The target was an archaeal Trm112 family protein: MREGFRIKRKLMDILACPIDKYYPLELHVFEEKEEIVEGLIVCPKCLRWYPIRDEIPEMLPDELREEKDDLPFLEKWKDRIPKKILLEGKPFNLRKKAET

The starting design was an antibody Fv, with residues numbered sequentially along each chain: VH: EVQLVQSGGGLVKPGGSLRLSCAASGITLGFFDMSWVRQAPGKGLEWVSVIYTDGSTKYADSVKGRFTISRDNSKNTLYLQMNSLRAEDTAVYYCARSPVFLRNLELFLYWGQGTLVTVSS VL: DIQMTQSPSSLSASVGDRVTITCRASQSIGYALNWYQQKPGKAPKLLIYAAEFLLSGVPSRFSGSGSETEFTLTISSLHPDDFATYYCQQGDDSYPLTFGQGTKVEIK

Structure prediction before any mutation:
């Protein structure tokens, strides 16, 4: 579900975790042109992460997250994503692959 | 796609009651803050009520004590129970959904199609 | 309660005109100002949030500016689709949430 809210660094002042309402969130930018194209928003309290894909943050509750989209995102950007999120992030992470 | 489909409007006499419904699809309604906003014919928009994800509610003073906002998560439906209706309650009533990831900024992103309530003798 | 005052109440304009609508809050609301477009018989649509940011899919001819108590919506070059009523709305977590009275943009 995409809500059309492009992420700007200025907007981080008004973003809170949709699950626990924690503020401030952490922004990690992976690709930026005129807009932030790809990136990651992290709640440091609950360790939930929210992808920015094609300029739009997908800040969804766990029930609306899909492993088939989330795991490839983590793999694509694993060299840029904090290890704590790769291993302990919610709702999905890469710990299963690390054990293999 | 997100849809909010409304029903339950109509003509009612002063002092009467109606229950408005707003059925959601494409979202789970209980994960979002939901509001009712009304518009009298030829007039502007007036916020009526909100129900938050934690179940707490707020009401405009003009409807407090007469209207009750609620939701039934098993039916994915928002309700507005309107009692002791008055002529000034005549309006198109919209349900609306707010994102939950914005702090210090309340807004209405998705709207139902609107339901006319007419209170007339 | 926070009073939101729009001006003008209505205006007539031609396709291609620059249109400016203002909204004043009775007390500071920071950046917590949203703009909606409404066509007859339809629900409002969000155009601009937090005073200046366009929702995805909103044409770039729309822009917003302002803070605290004074806000402006601008349509740089009016299109036929832009003839509608526009509402500002304060969202500063001050209940009741309130809207401006509306500005009707009509074809000249």
């Amino acid at each position: 579900m995409r809500e059309g809210f492009r992420i700007k660094r200025k907007l981080m002042d008004i973003l809170a975790c949709p699950i626990d309402k924690y503020y401030p969130l952490e922004l990690h930018v992976f690709e930026e042109k005129e807009e932030i194209v790809e990136g990651l928003i992290v709640c440091p309290k609950c360790l939930r992460w929210y992808p920015i894909r094609d300029e739009i943050p997908e800040m969804l509750p766990d029930e609306l997250r899909e492993e088939k989209d989330d795991l490839p995102f983590l793999e694509k950007w694993k060299d840029r994503i904090p290890k704590k999120i790769l291993l302990e992030g919610k709702p999905f992470n890469l710990r299963k692959k690390a054990e293999t | 796609e997100v849809q909010l489909v409304q029903s339950g409007g109509g003509l009612v006499k002063p002092g009467g009651s109606l229950r408005l419904s707003c059925a959601a699809s494409g979202i789970t309604l209980g994960f979002f803050d939901m509001s009712w906003v009304r518009q009298a014919p030829g007039k502007g928009l007036e916020w009526v009520s909100v129900i938050y994800t934690d179940g707490s509610t707020k009401y405009a003073d003009s409807v407090k004590g007469r209207f009750t906002i609620s939701r039934d998560n098993s039916k994915n439906t928002l309700y507005l129970q309107m009692n002791s209706l008055r002529a000034e309650d005549t309006a198109v009533y919209y349900c609306a959904r707010s994102p939950v990831f914005l702090r210090n900024l309340e807004l209405f992103l998705y709207w139902g199609q609107g339901t006319l309530v007419t209170v007339s003798s | 309660d926070i009073q939101m005052t729009q001006s003008p109440s209505s205006l007539s304009a031609s396709v291609g005109d620059r249109v400016t609508i203002t909204c004043r809050a009775s007390q500071s609301i920071g950046y917590a100002l949203n703009w909606y477009q409404q066509k007859p018989g339809k629900a409002p649509k969000l155009l601009i949030y937090a005073a200046e940011f366009l929702l995805s899919g909103v044409p770039s001819r729309f822009s917003g500016s302002g803070s605290e108590t004074e806000f402006t919506l601008t349509i740089s070059s009016l299109h036929p689709d832009d003839f509608a009523t526009y509402y500002c709305q304060q969202g500063d977590d001050s209940y009741p949430l309130t809207f401006g009275q509306g500005t009707k943009v009509e074809i000249k």

The site took in the target's N-terminal stretch around Phe5, a helical segment carrying Lys10, Leu11 and Ile14, the loop from Leu15 to Tyr23, and a patch from Met59 to Leu64. Heavy-chain CDR-H3 lay across Phe5, Ile14 and the loop, with light-chain CDR-L2 alongside. Nothing was measured in the lab: the structures were predicted, and each effect was judged by how the model rated the interface. Each candidate was built on and compared with the template, the best design up to that point.

The first candidate combined heavy-chain F31L and R103N. Phe31 had rested on the target's Pro61 and Glu63, while Arg103 had hydrogen-bonded to the backbone of Asp13 and Ile14 and lain against Ile14, Leu15, Ala16 and Tyr23. The pair came out behind in the prediction. Leu31 kept its partners and added Leu64, but Asn103 retained only Ile14 and Tyr23. The shorter, neutral side chain at 103 was the likelier cause, though the changes were not separated.

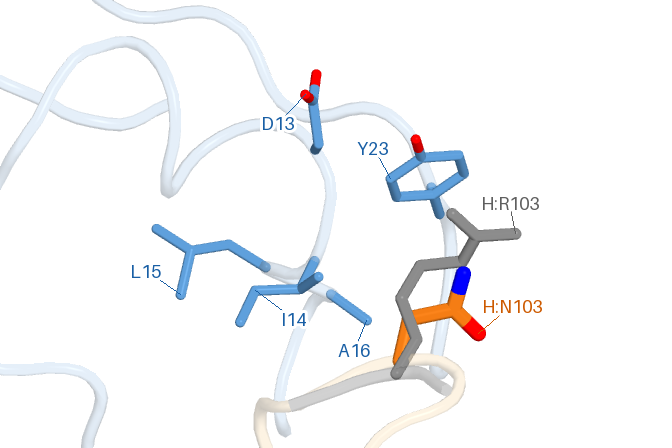
Heavy-chain R103N near Asp13, Ile14 and Tyr23, with the old side chain gray, the new one orange and target residues blue. The close-ups each come from a single predicted structure, whose polar contacts are dashed; only those that persist from model to model count as bonds in the text.

Light-chain L55T and S56R came next. Leu55 had covered the target's Gly4 and Phe5, and Ser56 had shared a backbone hydrogen bond with Gly4. This candidate was inferior by the score. Arg56 kept that bond and reached the target's Ile56, but Thr55 only grazed Gly4. Uncovering the Phe5 ring may have been the cost.

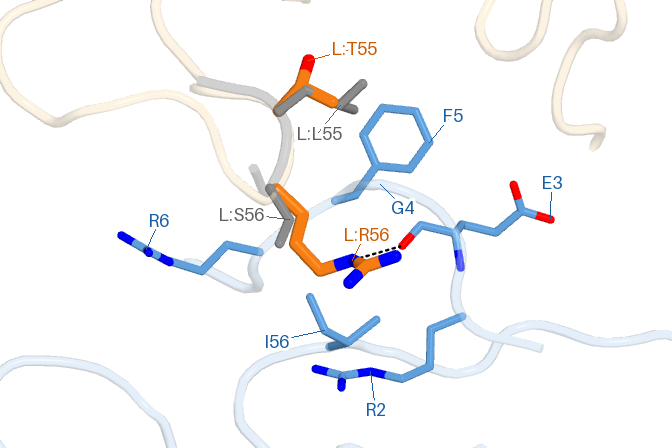
Light-chain L55T and S56R with the target's Gly4, Phe5 and Ile56.

Heavy-chain R103V, made alone, replaced the arginine that reached from the target's Asp13 to Tyr23. It was computed to be unfavorable. Valine kept the backbone bond to Ile14 but lost Asp13 and Leu15, and nearby heavy-chain Val100 lost its hydrogen bond to Lys21. A short, branched, uncharged side chain seemed to seat the loop less well.

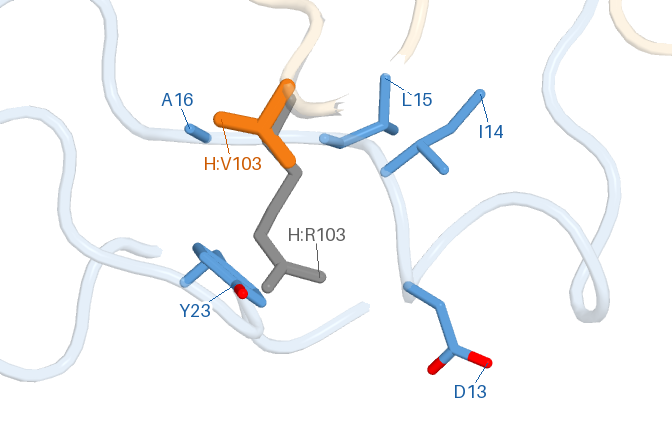
Heavy-chain R103V beside the target's Asp13, Ile14, Ala16 and Tyr23.

Heavy-chain L109F enlarged a leucine that touched the target's Glu3 and Phe5. The prediction was essentially unchanged. Phe109 stayed on Phe5 and let go of Glu3, suggesting there was room for a ring but little to gain from it.

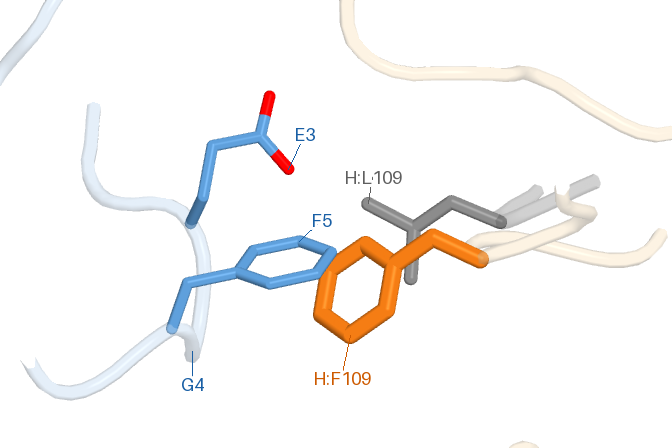
Heavy-chain L109F with the target's Glu3, Gly4 and Phe5.

Heavy-chain L107Y altered another leucine lying against the target's Phe5. This was predicted to destabilize the complex severely. No reliable pose emerged, so new contacts could not be read; the space may have been too tight for a ring and its hydroxyl.

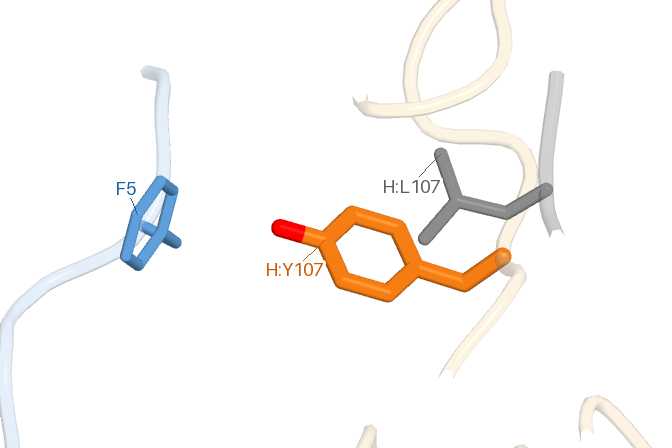
Heavy-chain L107Y next to the target's Phe5.

Light-chain Y49Q changed a framework tyrosine that leaned on the target's Phe5 and Leu11. The candidate fell far behind in the prediction, and the model could not place it with confidence. A flexible, polar glutamine was presumably a poor substitute for a flat ring against two hydrophobic side chains.

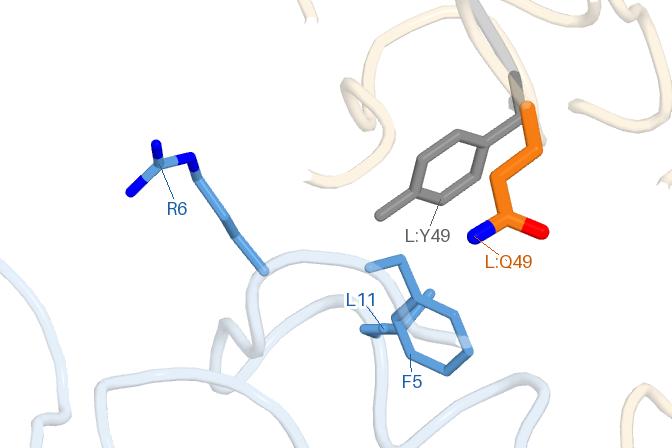
Light-chain Y49Q near the target's Phe5, Arg6 and Leu11.

Heavy-chain F101L replaced a phenylalanine that contacted the target's Glu3, Phe5, Leu15, Pro18 and Met59 and made a backbone hydrogen bond with Ala16. Much weaker binding was predicted. There was no trustworthy pose to inspect, but hydrophobicity alone was apparently not enough: this pocket probably needed the size and shape of the ring.

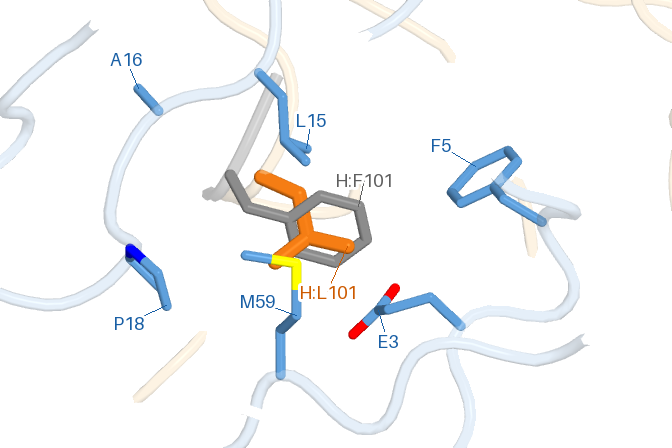
Heavy-chain F101L among the target's Phe5, Leu15, Ala16, Pro18 and Met59.

Heavy-chain I27V was paired with light-chain F53A. Ile27 had touched the target's Met1, and Phe53 had lain along Lys8, Lys10 and Leu11. The candidate scored about level with the template. Val27 made no lasting contact and Ala53 merely brushed Leu11, so these contacts at the rim seemed to contribute little.

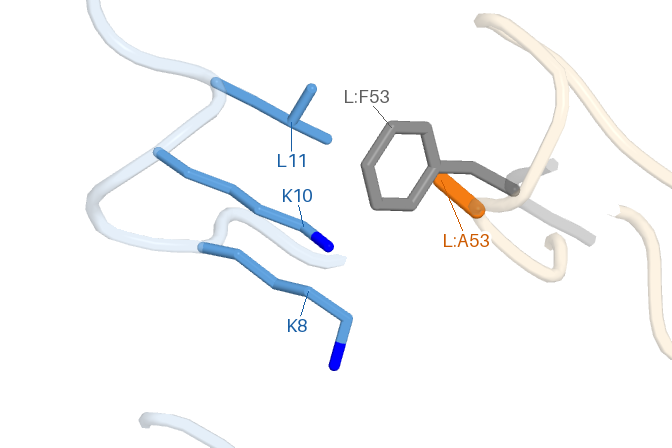
Light-chain F53A with the target's Lys8, Lys10 and Leu11.

Heavy-chain F101V went in with light-chain L55N, changing the ring between the target's Phe5, Leu15, Pro18 and Met59 and the leucine over Gly4 and Phe5. Together they were computed to be strongly unfavorable. Val101 kept most of its partners, Asn55 hardly reached either of its own, and heavy-chain Leu109 came off Phe5. Given the leucine result, an underfilled pocket at 101 could have sufficed, though Asn55 may have added to the loss.

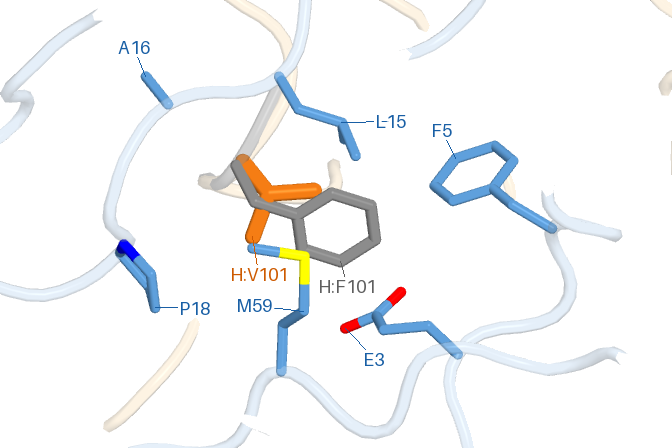
Heavy-chain F101V facing the target's Phe5, Leu15, Pro18 and Met59.

Heavy-chain F32S removed a ring that only skimmed the target's Glu3. The computed effect was negligible. Ser32 had no persistent target contact, and there had apparently been little to lose.

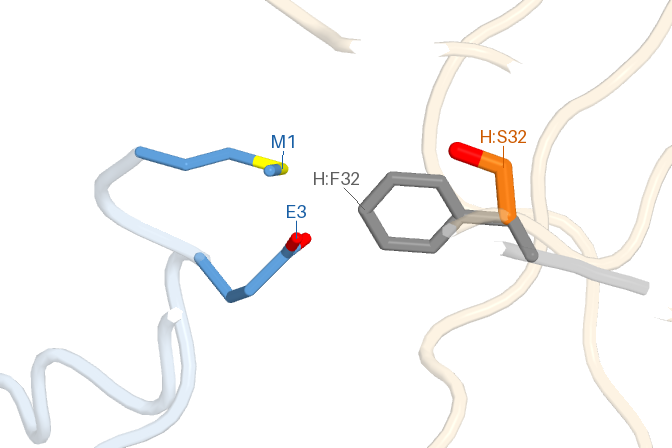
Heavy-chain F32S near the target's Met1 and Glu3.

Heavy-chain P99Y replaced a proline set against the target's Phe5. It was far inferior by the score and gave no dependable pose. Tyrosine could have crowded Phe5, and losing proline's backbone restraint could have loosened CDR-H3 just ahead of Phe101.

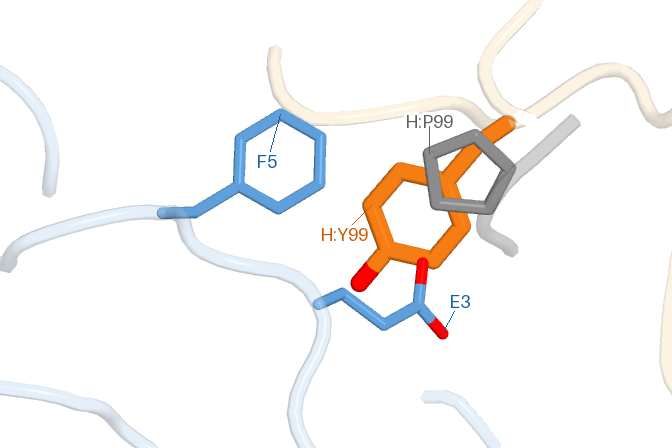
Heavy-chain P99Y laid onto the template's pose, with the target's Glu3 and Phe5.

Heavy-chain R103E reversed the charge of the side chain that bonded to the target's Asp13 backbone. The complex was predicted to be greatly destabilized, and its arrangement was left uncertain. Asp13 and Ile14 sat at the end of a helical segment, where exposed carbonyl oxygens generally favor a positive charge. A carboxylate would plausibly have been repelled by them and by Asp13 itself.

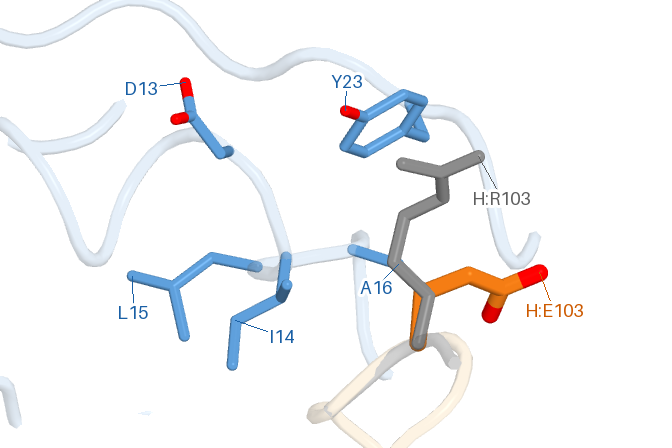
Heavy-chain R103E with the target's Asp13, Ile14, Leu15, Ala16 and Tyr23.

Heavy-chain L109F returned alongside light-chain S56E, changing the leucine on the target's Glu3 and Phe5 and the serine bonded to Gly4. The candidate came out neither ahead nor behind. Phe109 held both partners, while Glu56 kept the backbone bond, touched the target's Ile56 and formed a salt bridge with Arg2. Since L109F alone had been neutral, the bridge seemed to add little, as is common for exposed charge pairs.

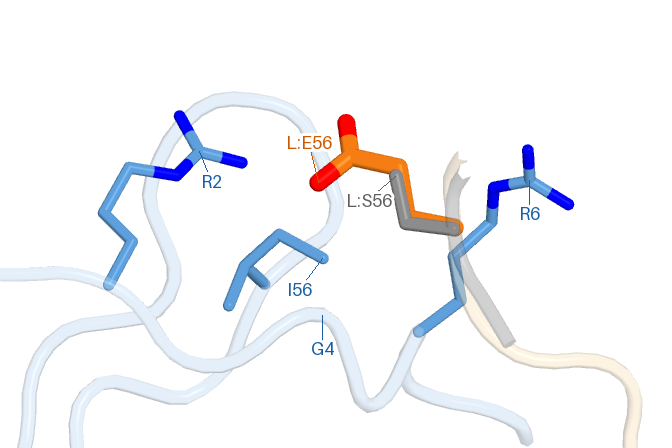
Light-chain S56E with the target's Arg2, Gly4, Arg6 and Ile56.

Heavy-chain L109I and Y110R changed that same leucine on the target's Glu3 and Phe5, plus a tyrosine in glancing contact with Arg2 and Glu3. Predicted binding stayed about the same. Ile109 kept Phe5, and Arg110 was as marginal as the tyrosine. Position 109 appeared to accept a range of hydrophobic shapes.

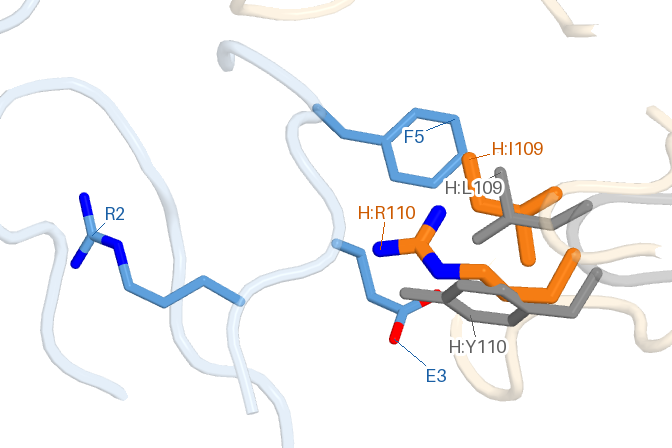
Heavy-chain L109I and Y110R near the target's Arg2, Glu3 and Phe5.

Heavy-chain L102F enlarged the leucine between the target's Phe5 and Ile14. It was predicted to bind more tightly and became the template. Phe102 kept both contacts and added Leu15, probably filling hydrophobic space that leucine had left open. Heavy-chain Arg103 lost its contact with Ala16, which did not prevent the gain.

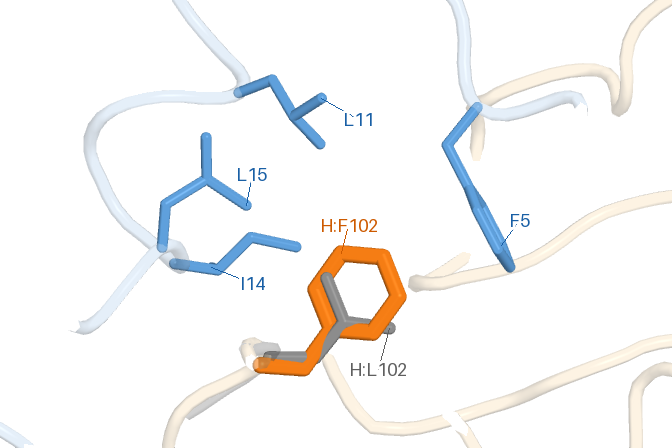
Heavy-chain L102F among the target's Phe5, Leu11, Ile14 and Leu15.

Heavy-chain R97M changed an arginine that had formed a salt bridge with the target's Glu3 in the starting design but had no stable contact in the current template. The change was computed to be favorable and was carried forward with Phe102. Met97 settled against the target's Met1, although that contact did not persist in later models. Removing a charge that no longer had a partner may have mattered more.

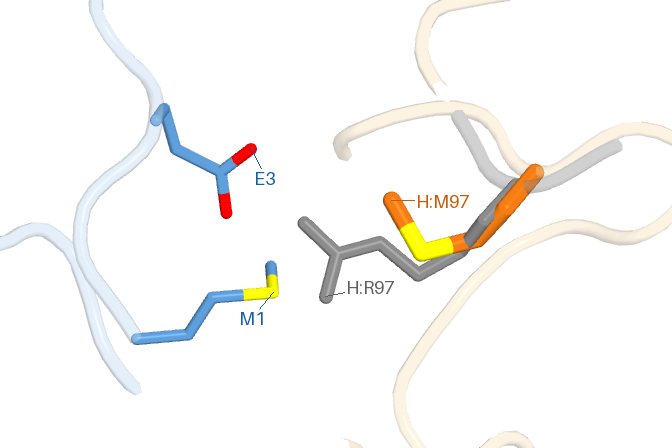
Heavy-chain R97M with the target's Met1 and Glu3.

Heavy-chain F32Y was then combined with light-chain L55Y. In this template Phe32 touched the target's Met1 and Leu64, and Leu55 still covered Gly4 and Phe5. The candidate came out ahead in the prediction, and both changes joined the template. Tyr32 only brushed Leu60 and Leu64, whereas Tyr55 kept Gly4 and Phe5 and hydrogen-bonded to Glu3; light-chain Leu46 also met Phe5. The contacts pointed to Tyr55, with a ring for Phe5 and a hydroxyl for Glu3, but neither change was tested alone.

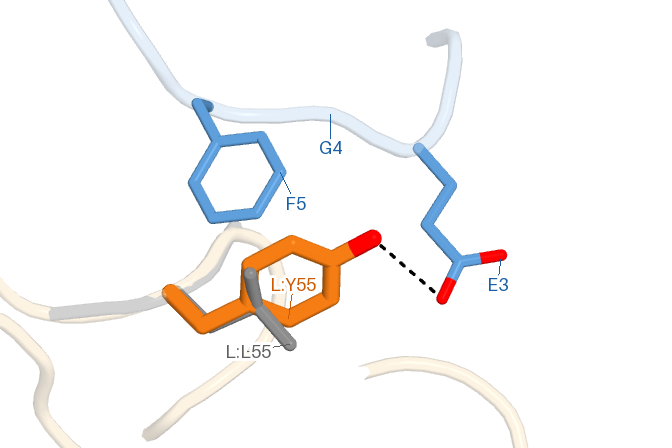
Light-chain L55Y with the target's Glu3, Gly4 and Phe5.

Heavy-chain R103K replaced the arginine, which now bonded to the target's Asp13 and Ile14 backbone and rested on Ile14 and Tyr23. The score hardly moved, and the template kept arginine. Lys103 lost the Asp13 bond but held the rest. Set beside asparagine, valine and glutamate on the earlier template, this suggested that a long, positive side chain mattered more than that particular bond.

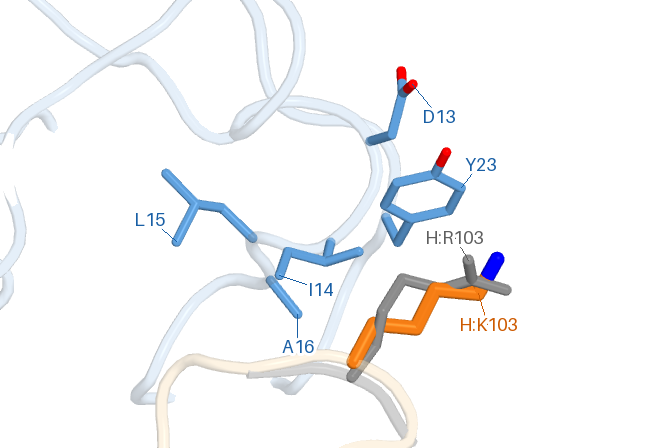
Heavy-chain R103K beside the target's Asp13, Ile14 and Tyr23.

The best design overall carried heavy-chain F32Y, R97M and L102F with light-chain L55Y. It came out far ahead of the start in the prediction, with a confidently modelled interface: VH: EVQLVQSGGGLVKPGGSLRLSCAASGITLGFYDMSWVRQAPGKGLEWVSVIYTDGSTKYADSVKGRFTISRDNSKNTLYLQMNSLRAEDTAVYYCAMSPVFFRNLELFLYWGQGTLVTVSS VL: DIQMTQSPSSLSASVGDRVTITCRASQSIGYALNWYQQKPGKAPKLLIYAAEFLYSGVPSRFSGSGSETEFTLTISSLHPDDFATYYCQQGDDSYPLTFGQGTKVEIK

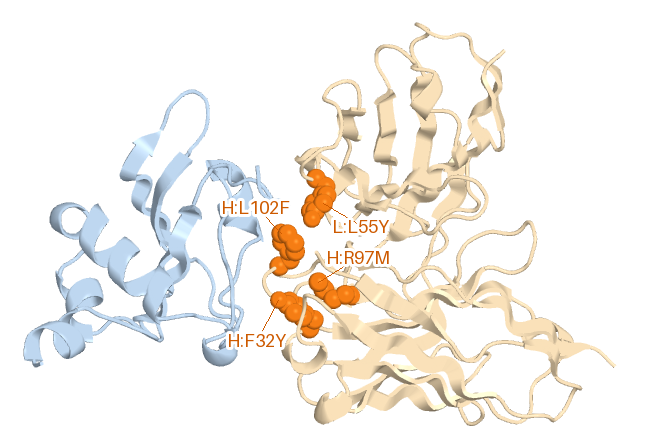
The final complex, with the target pale blue, the binder pale orange and side chains that differ from the start as orange spheres.

Above all, the predictions favored enclosing the target's Phe5 and covering the hydrophobic surface running through Leu11, Ile14, Leu15, Pro18 and Met59. That called for phenylalanine at heavy-chain 101 and 102, tyrosine at light-chain 49, and probably tyrosine at light-chain 55, where it could also reach Glu3. Heavy-chain Pro99 and Leu107 were best left compact, while 109 accepted leucine, isoleucine or phenylalanine. Heavy-chain 103 favored arginine or lysine near Asp13, and 97 did better with methionine than with an unpaired arginine. Backbone hydrogen bonds to the target's Gly4, Ile14, Ala16 and Lys21 accompanied this packing.

The predictions argued against shrinking heavy-chain 101, putting tyrosine at 99 or 107, making 103 short or acidic, and replacing the light-chain 49 ring with glutamine. Small polar residues at light-chain 55 were also suspect, though seen only in pairs of changes. At the rim, trimming heavy-chain 27 and light-chain 53 or adding a salt bridge to the target's Arg2 made little computed difference.